The target is adenylate kinase from Sphingomonas gei: MSLRRAPKACRFASSPCCNMCSCILVFGVSGVGKTTACENYVARHPGFLFVSASALLKSIQAASAEELRTAKREQIIENQALLPDALKRYRLGRRNHRILLDAHAVIDNDRALVEVPVSVIGALEPTLLVLLEATPAEIAKRRSADARPRPLRDLQAIAREITAERTAVEAYGVQLGLDVAVATVGPHFSLDDILGR

The starting minibinder is: EEEEEDEDDDDDDAELRRLARKIAQKRRRKSRARFPGSTIVKVRLRRERSSDGGGGDGNEATFKVRFYFRNKKNPDNTFYLRRYFRVRLR

Predicted complex (target, then binder):
Amino acid sequence: MSLRRAPKACRFASSPCCNMCSCILVFGVSGVGKTTACENYVARHPGFLFVSASALLKSIQAASAEELRTAKREQIIENQALLPDALKRYRLGRRNHRILLDAHAVIDNDRALVEVPVSVIGALEPTLLVLLEATPAEIAKRRSADARPRPLRDLQAIAREITAERTAVEAYGVQLGLDVAVATVGPHFSLDDILGR
Amino acid sequence: EEEEEDEDDDDDDAELRRLARKIAQKRRRKSRARFPGSTIVKVRLRRERSSDGGGGDGNEATFKVRFYFRNKKNPDNTFYLRRYFRVRLR
């Protein structure tokens, strides 16, 4: 029947009670302040849980965060493809919470910048993509304050990481039809500005 | 509140751009309601460059819009929301 309309009888598409199924991805280069922003938000909002992509992968693999980061390009992509199943498992005991997921669009494996495929991001079924940014100088300062000795990236390399992360996250928004909120992390920044009090 | 259009694209279809402005204005109301603690201070509308696909391009285009927000309580706190949408002459 050519008069058959899209099934409007489905009321679950407009259900506000599905907030507990939401996943919000928080992106940003290392040193931007993602962990602090997310931890502060969930401390004030007990309906949210904060988890990182690396913690999810560690729950299904015997690898450290540094081993996951510094793997070869193909292995990084294969590992990231496991995230949707890892998130599902994480949620089984936590159905009453909304999730802030600390993610990277681009992973620096010390040899190249490896982009996470959009298919992985889409399979996480996020409702909002959030990108946190800071200047290369601020990121360099935060990275150098880390107690661990490590080589410093110069400001141009940090700027390339920032640009690559932004480009990838904005492309996810285009390809997945998702809103992308981009914010600069400053002294008074709070995820409340984007996520609500 | 400030509006800004980005004219980087070679856009010779004023009707498509006019319709895109209407859609962006509708989306502005939704975006304002979604972030009640902030106000929209700037809107940037740009046609996406992908129109080398042939004869159908003249009546359809993709646009992107950025809505820049400033926090009402802390005006130094800003963010922007970016969305894509298609416009079709019909």

Structures and outcomes alike are computed rather than measured, with each change in binding reflecting how a model rates the predicted interface.

The first variant, Phe79Met/Leu81Met, alters the binder's fourth strand, where Phe79 rests against target Ala183, Asp193 and Ile194, and Leu81 against target Ala181. Its predicted effect on binding is to reduce it, so the starting design remains the current lead. Met79 loses Ile194, while Met81 adds target Asp179. Binder Asn74 gains a hydrogen bond to target Asp193, and binder Asn77 loses one to target His188. Flexible methionine may fill the site less well than a ring, although the mutations are not tested separately.

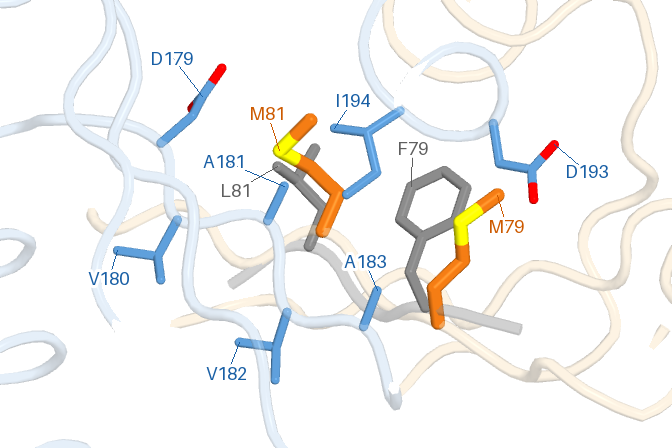
Phe79Met/Leu81Met, with old side chains gray, new ones orange and target residues, including Ala181, Ala183 and Ile194, blue. Only one of the repeated predictions is pictured each time, with dashes for its possible hydrogen bonds; the text goes by what most predictions agree on, which may be fewer bonds.

Given Phe63Tyr, at a third-strand position without lasting target contact, the binder is expected to bind no differently. Tyrosine finds no partner either, and the current lead stands.

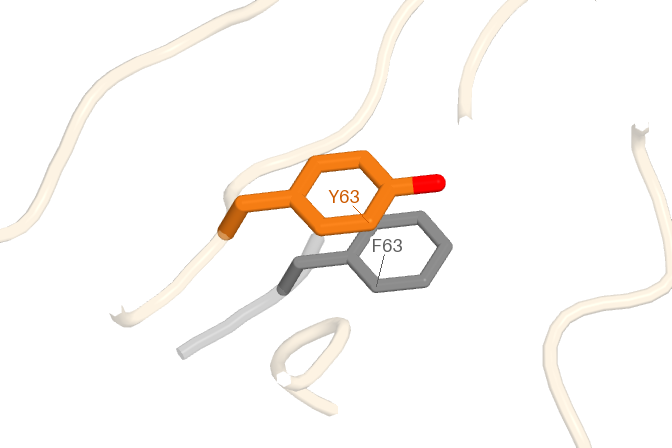
Phe63Tyr, with no target residue near enough to draw.

Arg83Leu replaces a fourth-strand arginine that lies against target Asp179 and forms a salt bridge with it. The resulting binder is predicted to be about as tight as the current lead and is not retained. Leucine still touches Asp179, and binder Glu48 now meets target Val174, perhaps offsetting the lost charge pair.

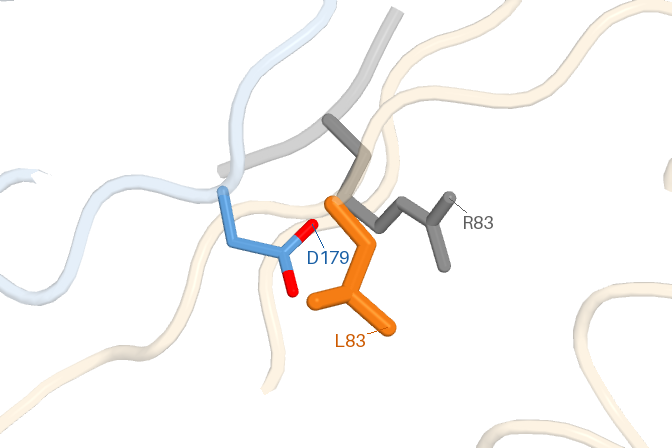
Arg83Leu beside target Asp179.

Binder Arg66, on the third strand, forms a salt bridge with target Glu170. Engineered into the current lead, Arg66His preserves modelled binding and is not adopted. The pose shifts, and Glu170 loses both that bridge and its hydrogen bond from binder Tyr80. New contacts may compensate: binder Arg34 reaches target Thr127 and Leu128, and binder Asn77 reaches target Asp193.

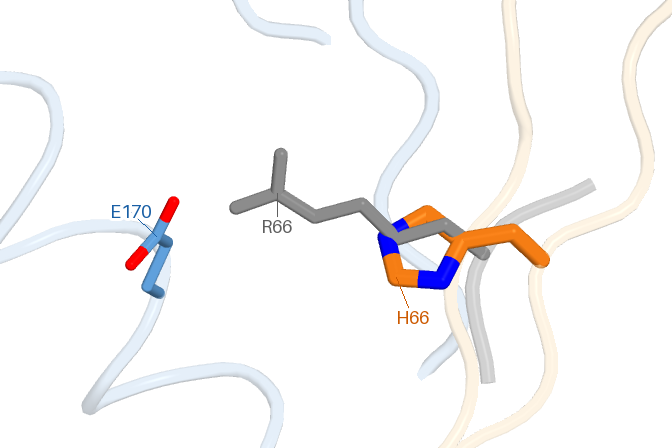
Arg66His beside target Glu170.

Asn71Lys changes a third-strand residue that hydrogen-bonds to target Asp193. Checked in silico, it looks like a severe downgrade and is discarded. The binder can no longer be placed reliably, so its contacts are unknown. Although lysine complements aspartate in charge, this position may require the shorter amide's geometry.

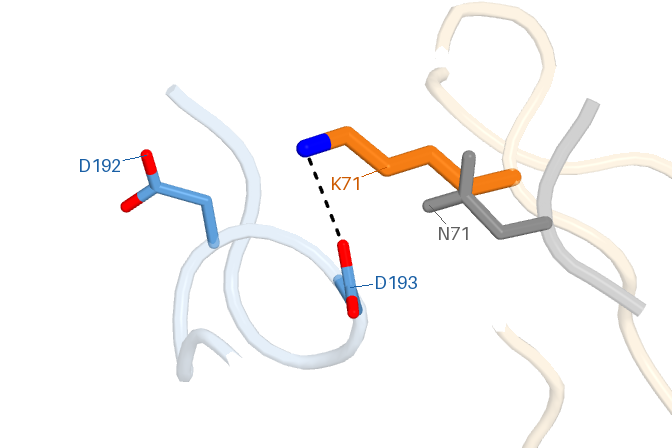
Asn71Lys with target Asp192 and Asp193.

Phe79Trp enlarges the binder ring lying against target Ala183, Asp193 and Ile194. Its predicted effect is to improve binding, and the variant becomes the current lead. Tryptophan keeps the same partners, so its broader face probably covers this largely nonpolar patch more fully, a reading consistent with the earlier methionine variant.

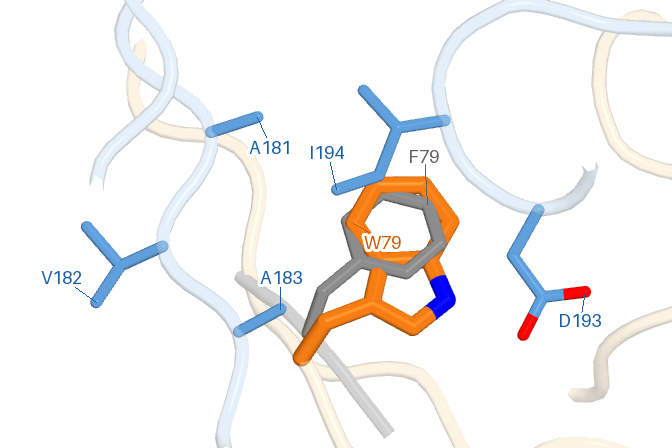
Phe79Trp with target Ala183, Asp193 and Ile194.

Arg34, in the binder's first helix, only grazes target Asp179. With Arg34His, the binder is expected to bind much as before, and the current lead is kept. Histidine meets target Phe12 in a shifted pose, apparently exchanging one minor contact for another.

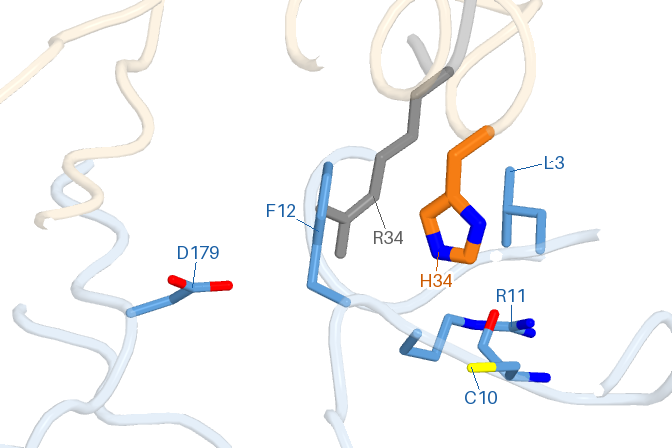
Arg34His with target Arg11, Phe12 and Asp179.

Arg82Ala truncates a fourth-strand residue whose side chain packs and pairs charges with target Glu170, and whose backbone hydrogen-bonds to that of target Val180. The result is a tighter predicted binder, which becomes the current lead. The pose shifts and only the backbone bond remains, suggesting that strand pairing matters more here than the salt bridge, and that a small side chain lets the strands settle together.

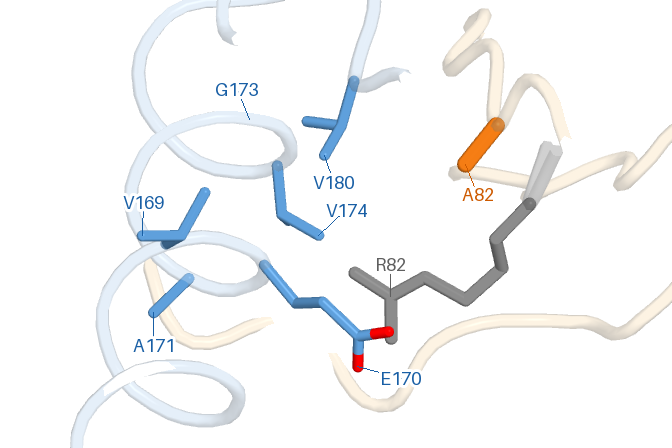
Arg82Ala with target Glu170, Val174 and Val180.

Phe35Arg/Lys64Leu replaces a loop phenylalanine resting on target Ile194 and a third-strand lysine that brushes target Glu170. Built into the current lead, the pair loosens modelled binding and is dropped. Arg35 hydrogen-bonds to the Ile194 backbone, and Leu64 has no stable partner. The binder moves, bringing its Leu19 and Ile23 onto target Met1 and Leu3, and its Arg34 near target Arg11. Lost nonpolar packing and charge repulsion could both contribute.

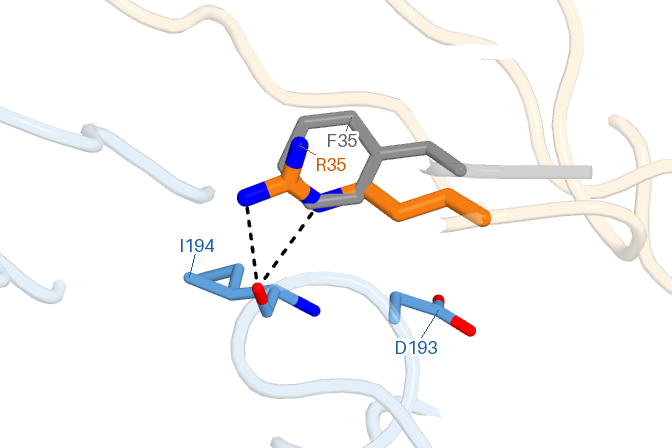
Phe35Arg with target Asp193 and Ile194.

Asn74Ser/Phe85Tyr alters a loop residue lying against target His188 and a fourth-strand residue with no persistent contact. By computation it looks like a downgrade, and it is set aside. Ser74 scarcely reaches His188. In a shifted pose, Tyr85 meets target Arg5, binder Leu19 and Val87 meet target Leu3, and binder Arg83 approaches the like-charged target Lys8. That repulsion or the thinner His188 contact may be responsible.

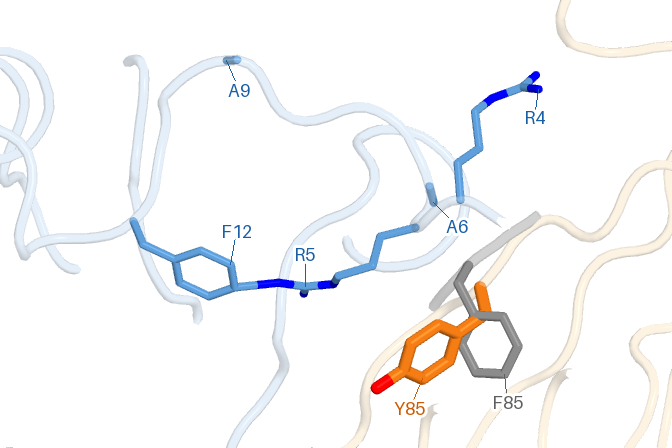
Phe85Tyr with target Arg5, Ala9 and Phe12.

Arg90Tyr changes the binder's terminal loop residue, which has no regular target partner. Its predicted effect on binding is essentially nil, and the current lead stays. Tyrosine is likewise unengaged.

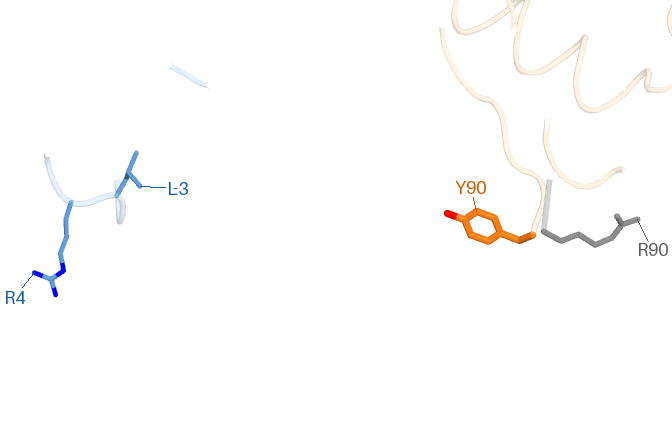
Arg90Tyr with target Leu3 and Arg4.

If the binder receives Phe35Arg alone, replacing the ring against target Ile194, it is expected to bind worse, so phenylalanine is retained. Arginine again bonds to the Ile194 backbone. With the mutation isolated, this polar contact appears a poor substitute for hydrophobic packing.

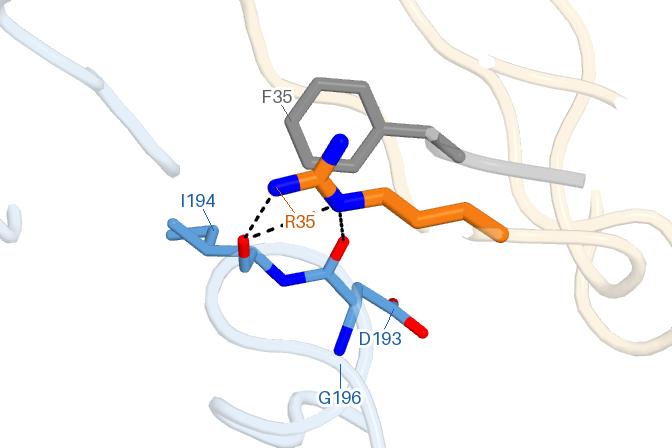
Phe35Arg with target Asp193, Ile194 and Gly196.

Ala33Arg lengthens a first-helix residue that makes no sustained target contact. The resulting binder is modelled as about equally tight and is not carried forward. Arginine also finds no partner, which probably explains the indifference.

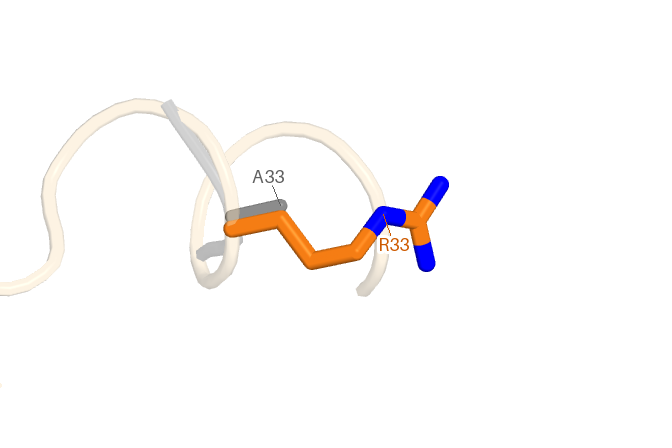
Ala33Arg, with no target residue within drawing range.

Glu48Asp/Tyr80Leu alters a loop residue that skims target Val174 and a fourth-strand tyrosine that hydrogen-bonds to target Arg166 and Glu170 while packing and pairing backbones with target Val182. Introduced together, the mutations preserve predicted binding and are not kept. Asp48 settles against Val174, while Leu80 loses the side-chain hydrogen bonds but retains both Val182 interactions, which may be the more important ones.

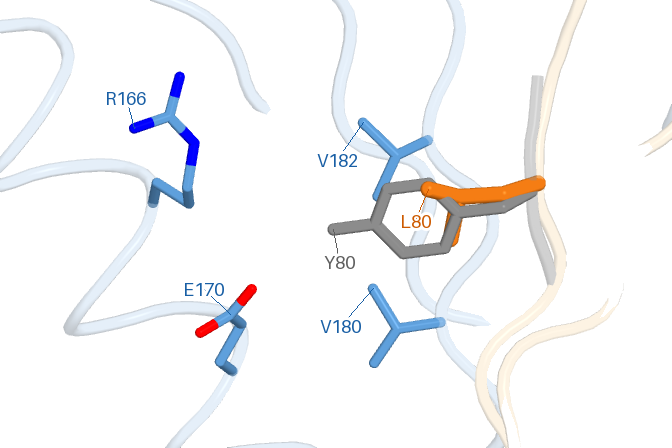
Tyr80Leu with target Arg166, Glu170 and Val182.

Tyr80His changes only that binder tyrosine, the partner of target Arg166, Glu170 and Val182. In silico it looks like an even trade, leaving the current lead in place. Histidine, like leucine, keeps just the Val182 interactions, supporting the inference that the tyrosine hydroxyl is dispensable.

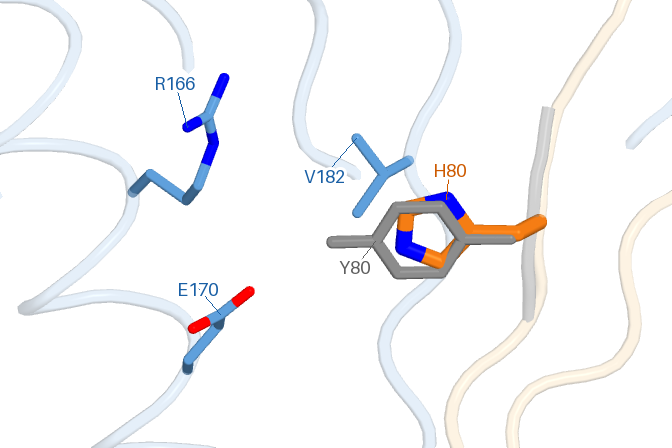
Tyr80His with target Arg166, Glu170 and Val182.

Asn74Tyr/Tyr84Ala changes the loop residue against target His188 and a fourth-strand residue against target Gly173 and Val174. Its computed effect is to improve binding, making this variant the current lead. Tyr74 stays on His188, while Ala84 keeps only Val174. A ring may offer histidine more surface, and alanine may fit more easily beside the target helix, but neither mutation can be credited alone.

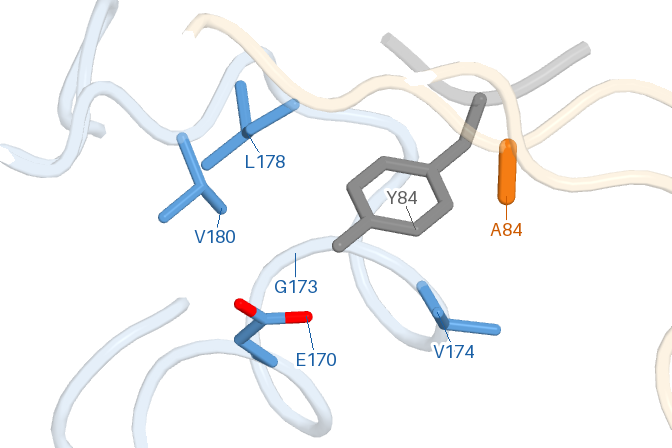
Tyr84Ala with target Gly173, Val174 and Leu178.

Binder Tyr80 now hydrogen-bonds to target Glu170 and still packs and pairs with target Val182. Given Tyr80Arg, the binder is expected to bind far worse, and the mutation is rejected. No dependable pose emerges. Since leucine and histidine are tolerated in the preceding lead, a long, positive side chain near target Arg166 is a plausible cause.

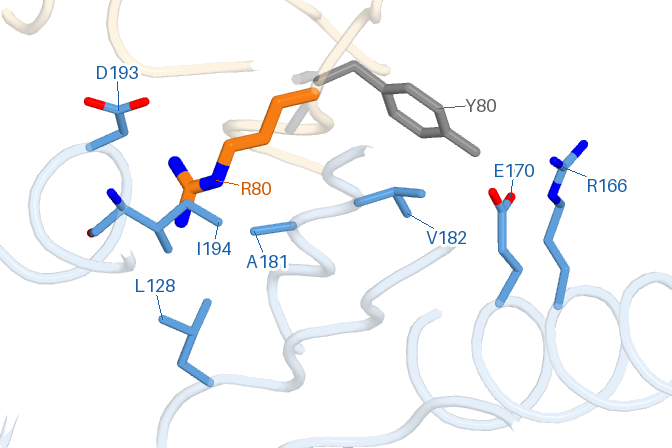
Tyr80Arg overlaid on the earlier design's pose, with target Arg166, Glu170 and Val182.

Phe35Arg is evaluated in the updated lead, again replacing the ring on target Ile194. The resulting binder is predicted to be much looser and is discarded. Its placement is too uncertain to assign contacts, but the outcome agrees with the earlier indications that this loop position needs nonpolar packing.

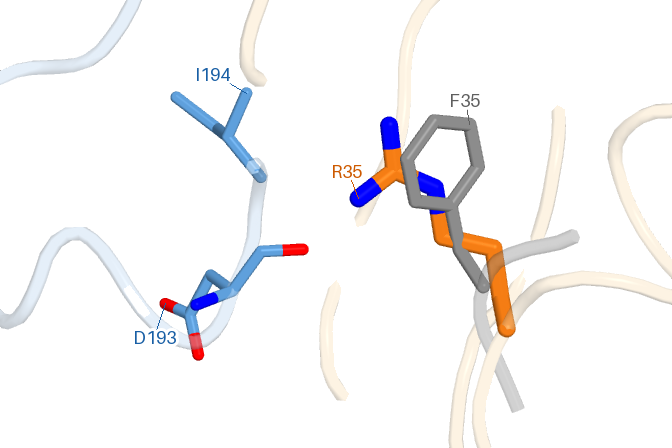
Phe35Arg overlaid on the earlier design's pose, with target Asp193 and Ile194.

The best design carries Asn74Tyr/Phe79Trp/Arg82Ala/Tyr84Ala, has a confidently modelled interface and is predicted to bind far better than the start: EEEEEDEDDDDDDAELRRLARKIAQKRRRKSRARFPGSTIVKVRLRRERSSDGGGGDGNEATFKVRFYFRNKKYPDNTWYLARAFRVRLR

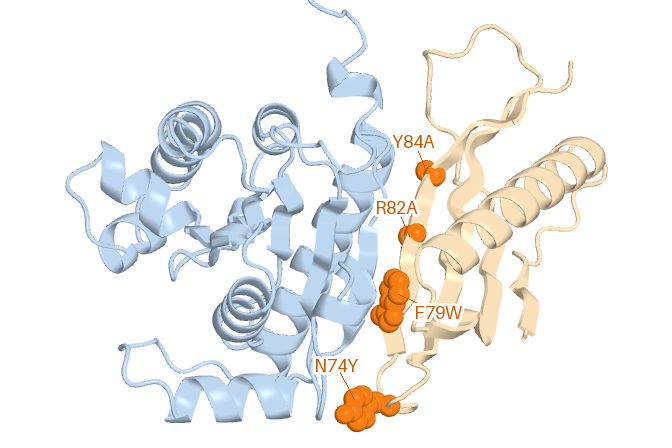
The final complex, with the target pale blue, the binder pale orange and side chains differing from the start as orange spheres.

Against this target, the predictions favor a binder strand that pairs with the target's own, through backbone bonds from binder positions 80 and 82 to target Val182 and Val180. They favor a large aromatic at binder position 79, covering target Ala181, Ala183, Asp193 and Ile194, supported by binder Phe35 on Ile194 and binder Asn71 bonded to Asp193. On the binder strand, position 80 accepts tyrosine, leucine or histidine, and position 82 does better with alanine than arginine. Binder Tyr74 against target His188 and binder Ala84 against target Val174 are favored as a pair.

Salt bridges flank this core, from binder Lys64 and Arg66 to target Glu170 and from binder Arg34 and Arg83 to target Asp179, although each of these arginines can be replaced singly in earlier leads at little predicted cost. The mutations tried at the noncontacting binder positions 33, 63 and 90 offer nothing. The clearest changes to avoid are arginine at binder positions 35 and 80 and lysine at 71, while Phe79Met/Leu81Met and Asn74Ser/Phe85Tyr are disfavored as pairs. Despite the site's acidic residues, the predictions favor strand pairing and well-fitted packing over added positive charge.